Changing an antibody Fv against a transcription elongation factor

The starting design is an antibody Fv modelled against a transcription elongation factor from Pseudomonadota. Binding has not been measured, and every structure and outcome here is computed.

Target: MIDKSHLRETMLALTEAELAQAHESYERFLAEARLDRSETVEKGQQAQAESAAELAHAFDDLEHKAEAKIEALKSLDFGPKTEVEPGAAVRFGDRFIVIGVSTNEFTCQGHSFVGVSPSAPIYTAIEGKVAGETCEFRGREIHIQEVF

Starting design: VH: EVQLQESGPSLVKPSQTLSLTCSVTGDSITSNVWSWIRKFPGNKLEYMGYIEYSGSTYYHPSLKSRISITRDTSKNQYYLQLNSVTTEDTATYYCARDDGEYWGQGTSVTVSS VL: DIVLTQSPATLSVTPGDSVSLSCRASQSIEIELHWYQQKSHESPRLLIKYTFIRESGIPSRFSGSGSGTDFTLSINSVETEDFGMYFCQQDNSDPLTFGGGTKLEIK

In silico complex, binder last:
Amino acid sequence: MIDKSHLRETMLALTEAELAQAHESYERFLAEARLDRSETVEKGQQAQAESAAELAHAFDDLEHKAEAKIEALKSLDFGPKTEVEPGAAVRFGDRFIVIGVSTNEFTCQGHSFVGVSPSAPIYTAIEGKVAGETCEFRGREIHIQEVF
Amino acid sequence: EVQLQESGPSLVKPSQTLSLTCSVTGDSITSNVWSWIRKFPGNKLEYMGYIEYSGSTYYHPSLKSRISITRDTSKNQYYLQLNSVTTEDTATYYCARDDGEYWGQGTSVTVSS
Amino acid sequence: DIVLTQSPATLSVTPGDSVSLSCRASQSIEIELHWYQQKSHESPRLLIKYTFIRESGIPSRFSGSGSGTDFTLSINSVETEDFGMYFCQQDNSDPLTFGGGTKLEIK
Repeated sequence: MIDKSHLRETMLALTEAELAQAHESYERFLAEARLDRSETVEKGQQAQAESAAELAHAFDDLEHKAEAKIEALKSLDFGPKTEVEPGAAVRFGDRFIVIGVSTNEFTCQGHSFVGVSPSAPIYTAIEGKVAGETCEFRGREIHIQEVF
Repeated sequence: EVQLQESGPSLVKPSQTLSLTCSVTGDSITSNVWSWIRKFPGNKLEYMGYIEYSGSTYYHPSLKSRISITRDTSKNQYYLQLNSVTTEDTATYYCARDDGEYWGQGTSVTVSS
Repeated sequence: DIVLTQSPATLSVTPGDSVSLSCRASQSIEIELHWYQQKSHESPRLLIKYTFIRESGIPSRFSGSGSGTDFTLSINSVETEDFGMYFCQQDNSDPLTFGGGTKLEIK
């Protein structure tokens, strides 16, 4: 039996780690983007600073995306579900997906999960379905074993 | 059992139209989604497009101006037409059920003057 | 367009070895990643759909994992019939695209 409050906590912890890593990378590349204050700047040093600024911007964007995921997870209803909707976990064989936010694959209570966003094509295919149903997307058959 | 078989020319001159036929047995072409995929020299695969059970089509954007996928439900066949071919269209062409489960054997097409 | 980069390009193994094939996407495709096998002189064959759902009739030694941008096809204890090309394919976004392939060959 999978405890959905533990599942939410695991997904929050993963996403908070993503946020922390993105922030650390942002700070590091932001520091590298600064030119020496009063010293002569060579063309190579300026090119390195410009590349670091581009990376800092990319990590700032990742930071904001992680913040949005955390907010979504906090507001999501993880209560028990009988049909596929945001907050539901869905089983396919020995693997699970959670509808809510995108995550890397993770283990919770001995089972493998992946978070997917409601914008993912797989969710569009299974939205509103219940355990035991078979549905199709682009001709591919999908059998839903559990929803909770 | 579902079987698909490509037929058509193996050699087409540049600027001409390539026309291929996929004959389907064991399944009705109005009850599934049917696609064309090609494999270039060097093993690169390209998804060209499909026709749905309703008759609606999808085409890869790079091919949209020159591709047409049609069907004849009375013959249980669907077709690829690729206009204005160049040597870069040389490939092995596959018809397939879009779920990826059934493919034809492939037909090699060379575009050469 | 979403670029799928497969690595290694060639993997030489002895039957009985366990191997992992990598597919990396240029942007997140969630779990919308499918794996095909193509043996010499044969048509492609769907192995795994949606990252980890094995197609009917595919041996359990094949398994898939990953999400987002990094995906793996694993073959536990390679058999002689497993040698050939392996392609990943995404349908998260149009146009649908394939990876460049990994050749699994006998050492």

Binder residues are marked HC (heavy chain) or LC (light chain), and unmarked residues belong to the target. Numbering is sequential along each chain, not by an antibody scheme.

The light chain makes most of the interface. LC Ile31, LC Tyr50 and LC Phe52 cover a hydrophobic surface that includes Phe92, Ile97, Val114 and Ile122. Nearby, Arg138 and Arg140 meet polar side chains, among them HC Asp98, LC Gln89 and LC Asp91. Each round is compared with the baseline, the best design so far.

1. What happens when HC I29V/Y53R is combined with LC F52W? Result: The variant far outperforms the start in silico and becomes the baseline. LC Trp52 keeps the phenylalanine's contacts with Phe92, Arg95 and Ile97, reaches Val114 and hydrogen-bonds to the Phe92 backbone. HC Arg53 forms a salt bridge with Glu136 where tyrosine had no lasting contact, while HC position 29 stays off the interface. This round alone cannot divide the credit.

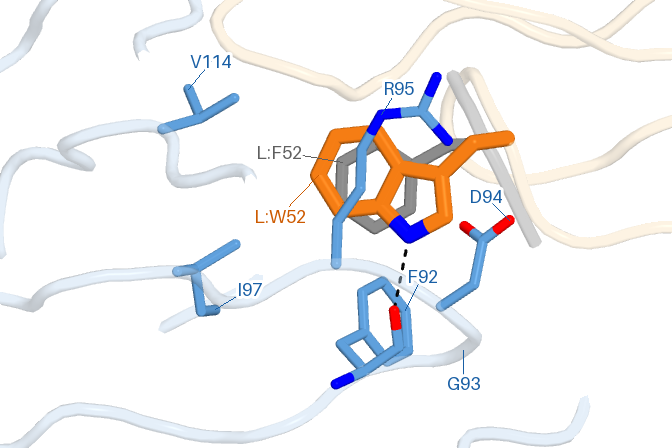
LC F52W beside Phe92, Arg95, Ile97 and Val114, with the old side chain gray, the new one orange and target residues blue. Dashes in these pictures mark polar contacts in a single prediction; some don't hold up in repeat predictions, and the text doesn't count them.

2. What does the reversal LC W52F do alone? Result: It underperforms in silico. Phenylalanine is smaller and has no ring NH, and it gives up both the Val114 contact and the bond to the Phe92 backbone. Tryptophan therefore appears to supply at least part of the earlier gain, and it stays.

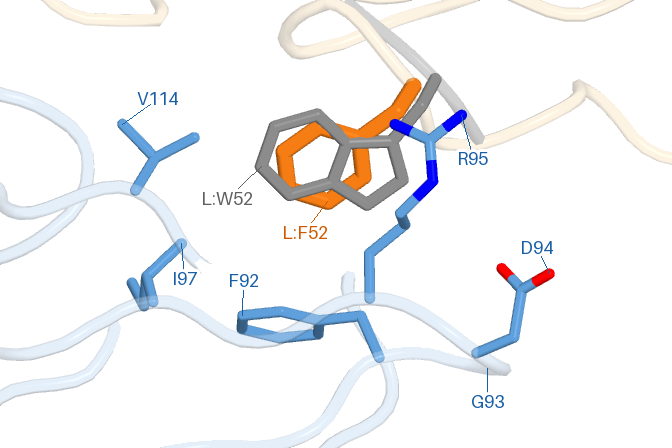
LC W52F with Phe92, Arg95, Ile97 and Val114.

3. How does HC D99G, in CDR-H3, fare? Result: It is predicted to be tolerated, leaving the baseline as it is. Aspartate rests against Gly139 and Arg140, whereas glycine bonds to Arg140 through its backbone, so the side chain seems dispensable. The bridge from HC Arg53 to Glu136 also disappears without a net cost.

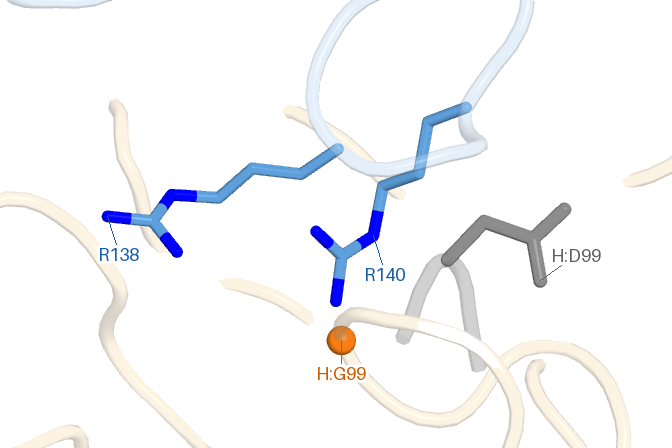
HC D99G near Arg138 and Arg140, with the old binder laid onto the new pose.

4. And HC D99N at the same site? Result: This is about level with the baseline in silico and is not kept. The neutral amide lies against Arg138 and Arg140. HC Arg97 replaces HC Arg53 as the partner of Glu136, and HC Asp98 loses its bridge to Arg138. These charge pairings appear able to rearrange.

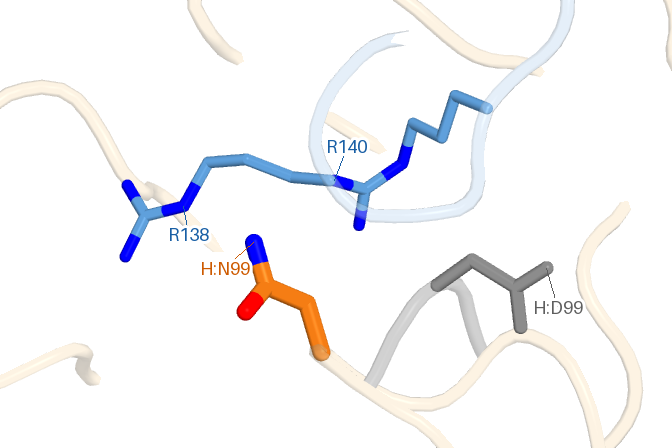
HC D99N near Arg138 and Arg140, with the old binder overlaid on the new pose.

5. What follows from LC W52I, in CDR-L2? Result: The change is predicted to be severely damaging. No reliable binding arrangement emerges, so new contacts cannot be read. A short, branched side chain probably cannot replace a broad ring spanning Phe92, Arg95, Ile97 and Val114.

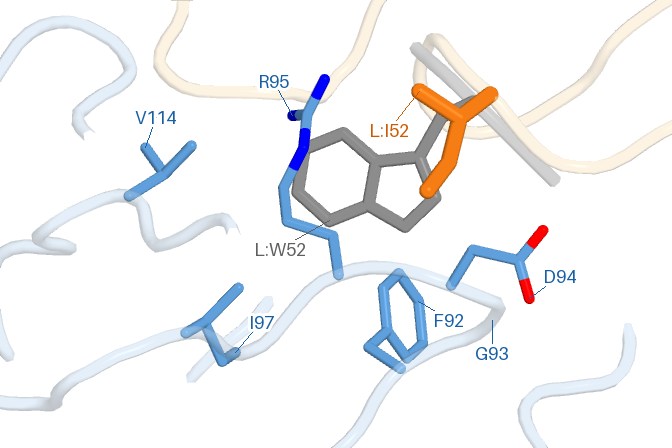
LC W52I with Phe92, Arg95, Ile97 and Val114.

6. What is the effect of LC E30S, in CDR-L1? Result: Serine is predicted to be tolerated but is not adopted. Glutamate hydrogen-bonds to Ser102 and leans on Ala120, while the shorter serine only grazes Val116, Ala120 and Ile122. Neither that bond nor the negative charge seems essential.

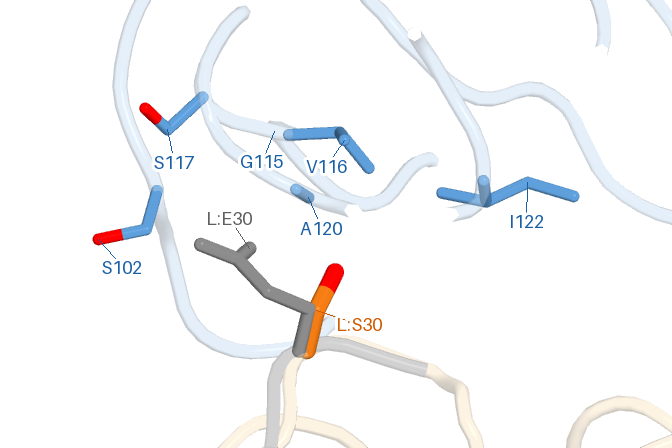
LC E30S with Ser102, Val116, Ala120 and Ile122.

7. How does LC N92M, in CDR-L3, compare? Result: It roughly matches the baseline in silico and is set aside. Asparagine just brushes Pro121, whereas methionine settles against Ala120. LC Glu30 loses its own Ala120 contact, so one contact may simply replace another.

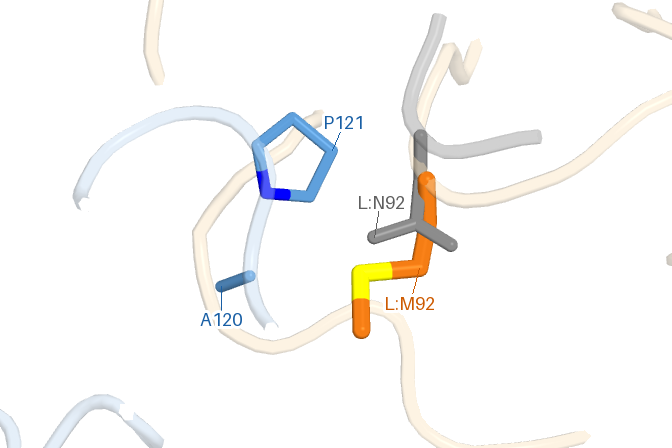
LC N92M beside Ala120 and Pro121.

8. What do LC E30M/Y50I/N92F do together? Result: The combination underperforms in silico. LC Met30 trades the Ser102 hydrogen bond for packing, and LC Phe92 covers Ala120 and Pro121. LC Ile50 keeps Phe92 and meets Phe137 but loses the tyrosine's contacts with Ile122, Arg140 and Ile142. Losing that ring is a plausible cause, though no change is isolated.

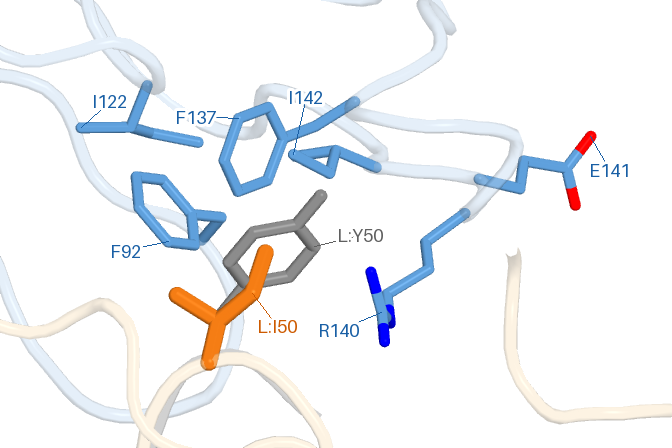
LC Y50I among Phe92, Ile122, Phe137, Arg140 and Ile142.

9. What about LC Q89R, in CDR-L3? Result: It is predicted to be damaging. Glutamine hydrogen-bonds to Arg140, whereas arginine puts a second positive charge next to it. The bond from LC Tyr36 to Arg140 also goes. Repulsion probably unsettles this polar pocket.

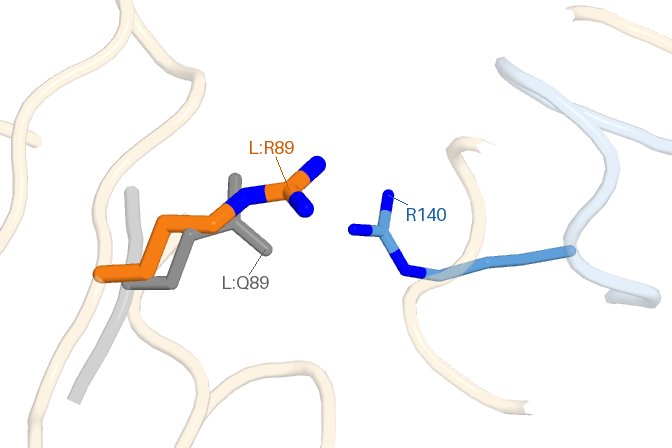
LC Q89R beside Arg140.

10. How does the design respond to LC Y50D/D91V/N92T? Result: It underperforms badly in silico, with no dependable placement on the target. The changes remove both the broad packing of LC Tyr50 and the salt bridge from LC Asp91 to Arg140. Either loss could matter, but the three changes cannot be separated.

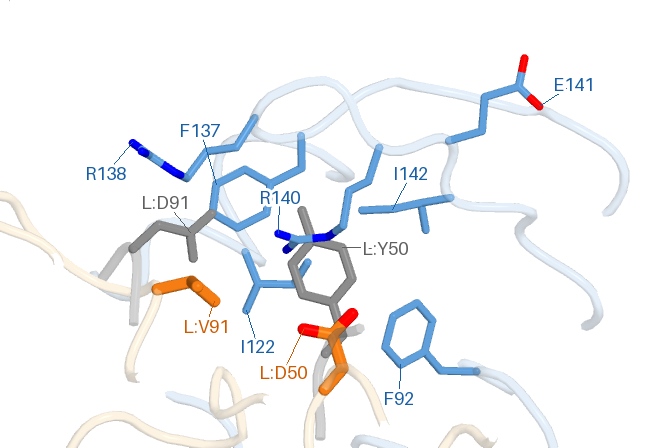
LC Y50D/D91V with Phe92, Ile122, Arg138, Arg140 and Ile142.

11. What comes of LC E32V, in CDR-L1? Result: Valine is predicted to be advantageous and joins the baseline. Glutamate contacts Pro121 and Ile122 and bonds to the latter's backbone, while valine sits against Ile122 and Phe137. A small nonpolar group likely suits these neighbours better than a charge. LC Tyr50 also gains a bond to the Arg140 backbone, although HC Asp98 loses its bridge to Arg138.

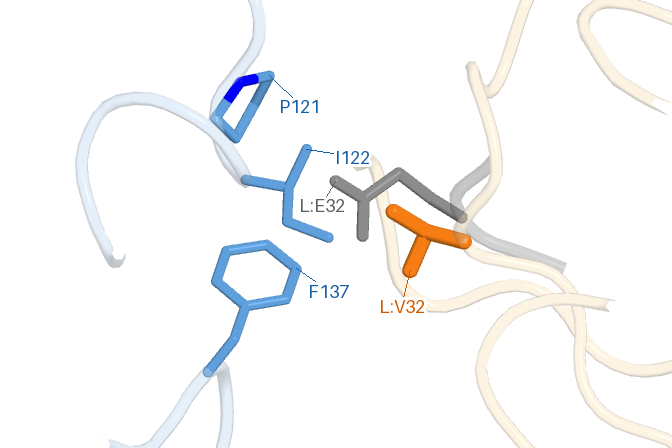
LC E32V with Pro121, Ile122 and Phe137.

12. Where does LC Y50Q/W52F/D91N lead? Result: The set is predicted to be highly damaging, and the complex cannot be modelled with confidence. It removes one ring from the hydrophobic surface, shrinks another and neutralizes the acid paired with Arg140. LC W52F was unfavorable alone, but its share here is unknown.

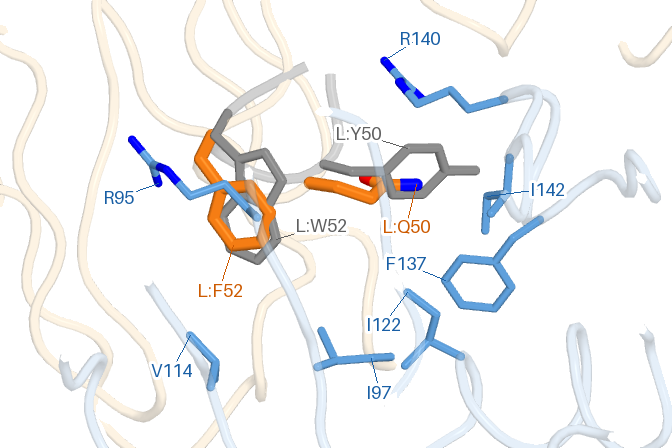
LC Y50Q/W52F with Arg95, Ile97, Val114, Ile122 and Arg140.

13. What does LC K49A/N92Y/D94E bring? Result: This variant underperforms in silico by a wide margin. LC Ala49 lacks the lysine's bond to the Glu141 backbone, and LC Tyr50 and LC Gln89 lose their hydrogen bonds with Arg140. LC Tyr92 engages Pro121 and Arg138, and LC Glu94 preserves the aspartate's bridge to Arg138. The losses may outweigh those additions, though no single change can be blamed.

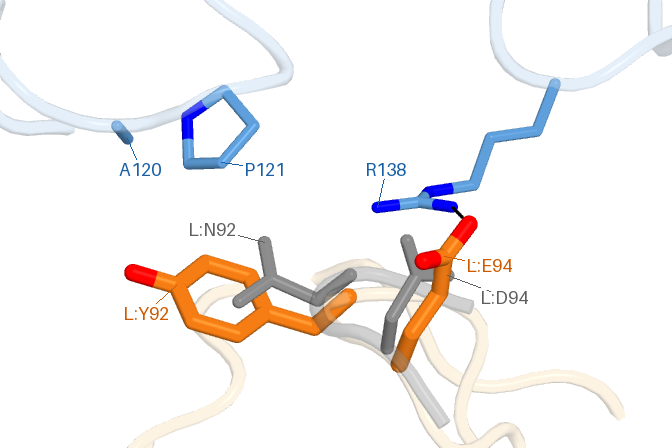
LC N92Y/D94E with Ala120, Pro121 and Arg138.

14. How does the framework change LC K49Y turn out? Result: Tyrosine is predicted to be damaging. Its ring lies against Arg140, and the lysine's bond to Glu141 is gone. LC Tyr50 and LC Gln89 again lose their bonds with Arg140, suggesting that this position influences how the target's arginine is seated.

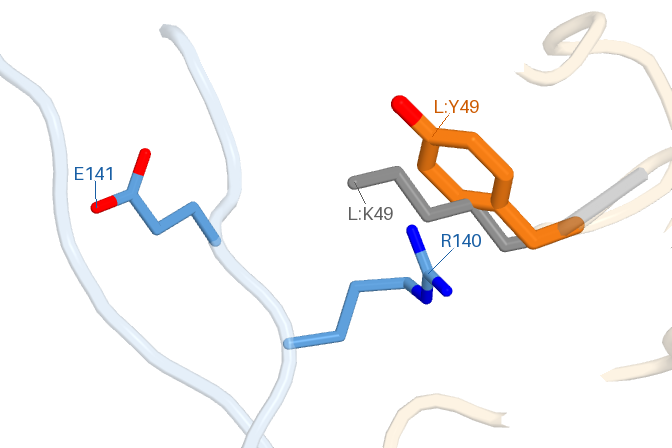
LC K49Y beside Arg140 and Glu141.

15. What happens with HC D98Q, in CDR-H3? Result: It outperforms the baseline in silico and is carried forward. The aspartate now only skims Arg138 and Arg140, whereas glutamine hydrogen-bonds to the Arg138 backbone, probably helped by its longer reach and amide group. LC Lys49 shifts from Glu141 onto Arg140, so its Glu141 bond appears unnecessary.

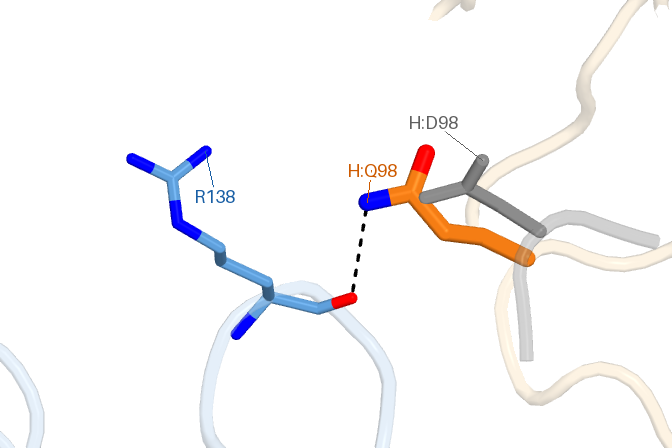
HC D98Q beside Arg138.

16. What does the charge reversal LC E30K do? Result: It is predicted to be strongly damaging. Lysine keeps Ala120 but loses Ser102 and Val116, while LC Lys49 leaves Arg140 and LC Asn92 leaves Pro121. Serine also lacked the Ser102 bond and was tolerated, so the positive charge may be responsible. The contacts do not explain the size of the drop.

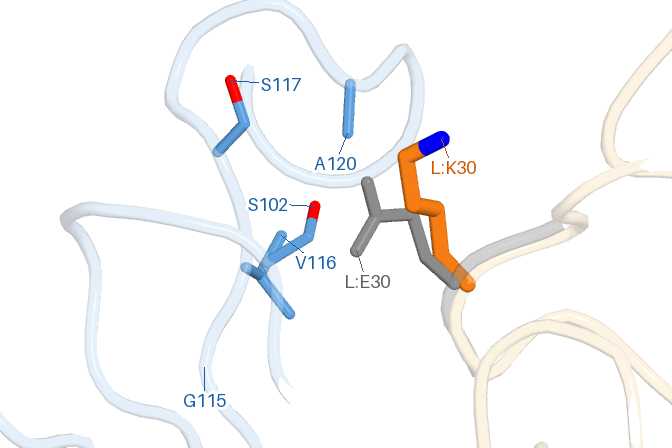
LC E30K with Ser102, Val116 and Ala120.

The best design comes from round 15. It carries HC I29V/Y53R/D98Q and LC E32V/F52W, has a confidently predicted interface and far outperforms the start in silico.

Final design: VH: EVQLQESGPSLVKPSQTLSLTCSVTGDSVTSNVWSWIRKFPGNKLEYMGYIERSGSTYYHPSLKSRISITRDTSKNQYYLQLNSVTTEDTATYYCARQDGEYWGQGTSVTVSS VL: DIVLTQSPATLSVTPGDSVSLSCRASQSIEIVLHWYQQKSHESPRLLIKYTWIRESGIPSRFSGSGSGTDFTLSINSVETEDFGMYFCQQDNSDPLTFGGGTKLEIK

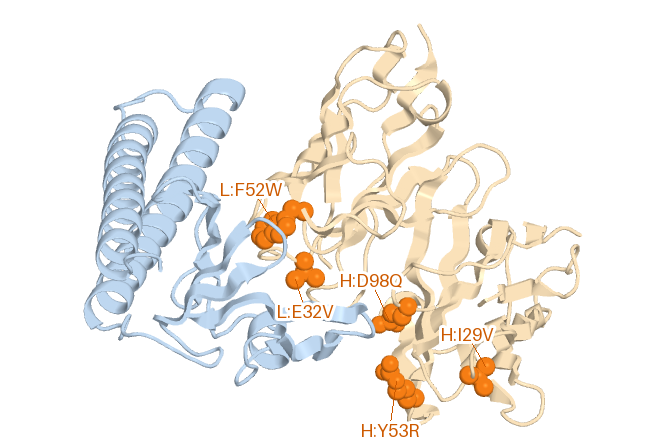
The whole final complex, with the target pale blue, the binder pale orange and side chains that differ from the start as orange spheres.

What does this target want from a binder? On its hydrophobic surface, the predictions favor tryptophan at LC 52 and a small nonpolar valine at LC 32. Tyrosine at LC 50 also looks valuable, though it is replaced only in combinations. Around Arg138 and Arg140 they favor polar and acidic partners: glutamine at HC 98 and LC 89, and probably aspartate at LC 91, with lysine retained at LC 49. HC 99 and LC 92 allow some variation, and LC 30 accepts glutamate or serine. The predictions argue against smaller side chains at LC 52, tyrosine at LC 49 and positive charge at LC 30 or LC 89.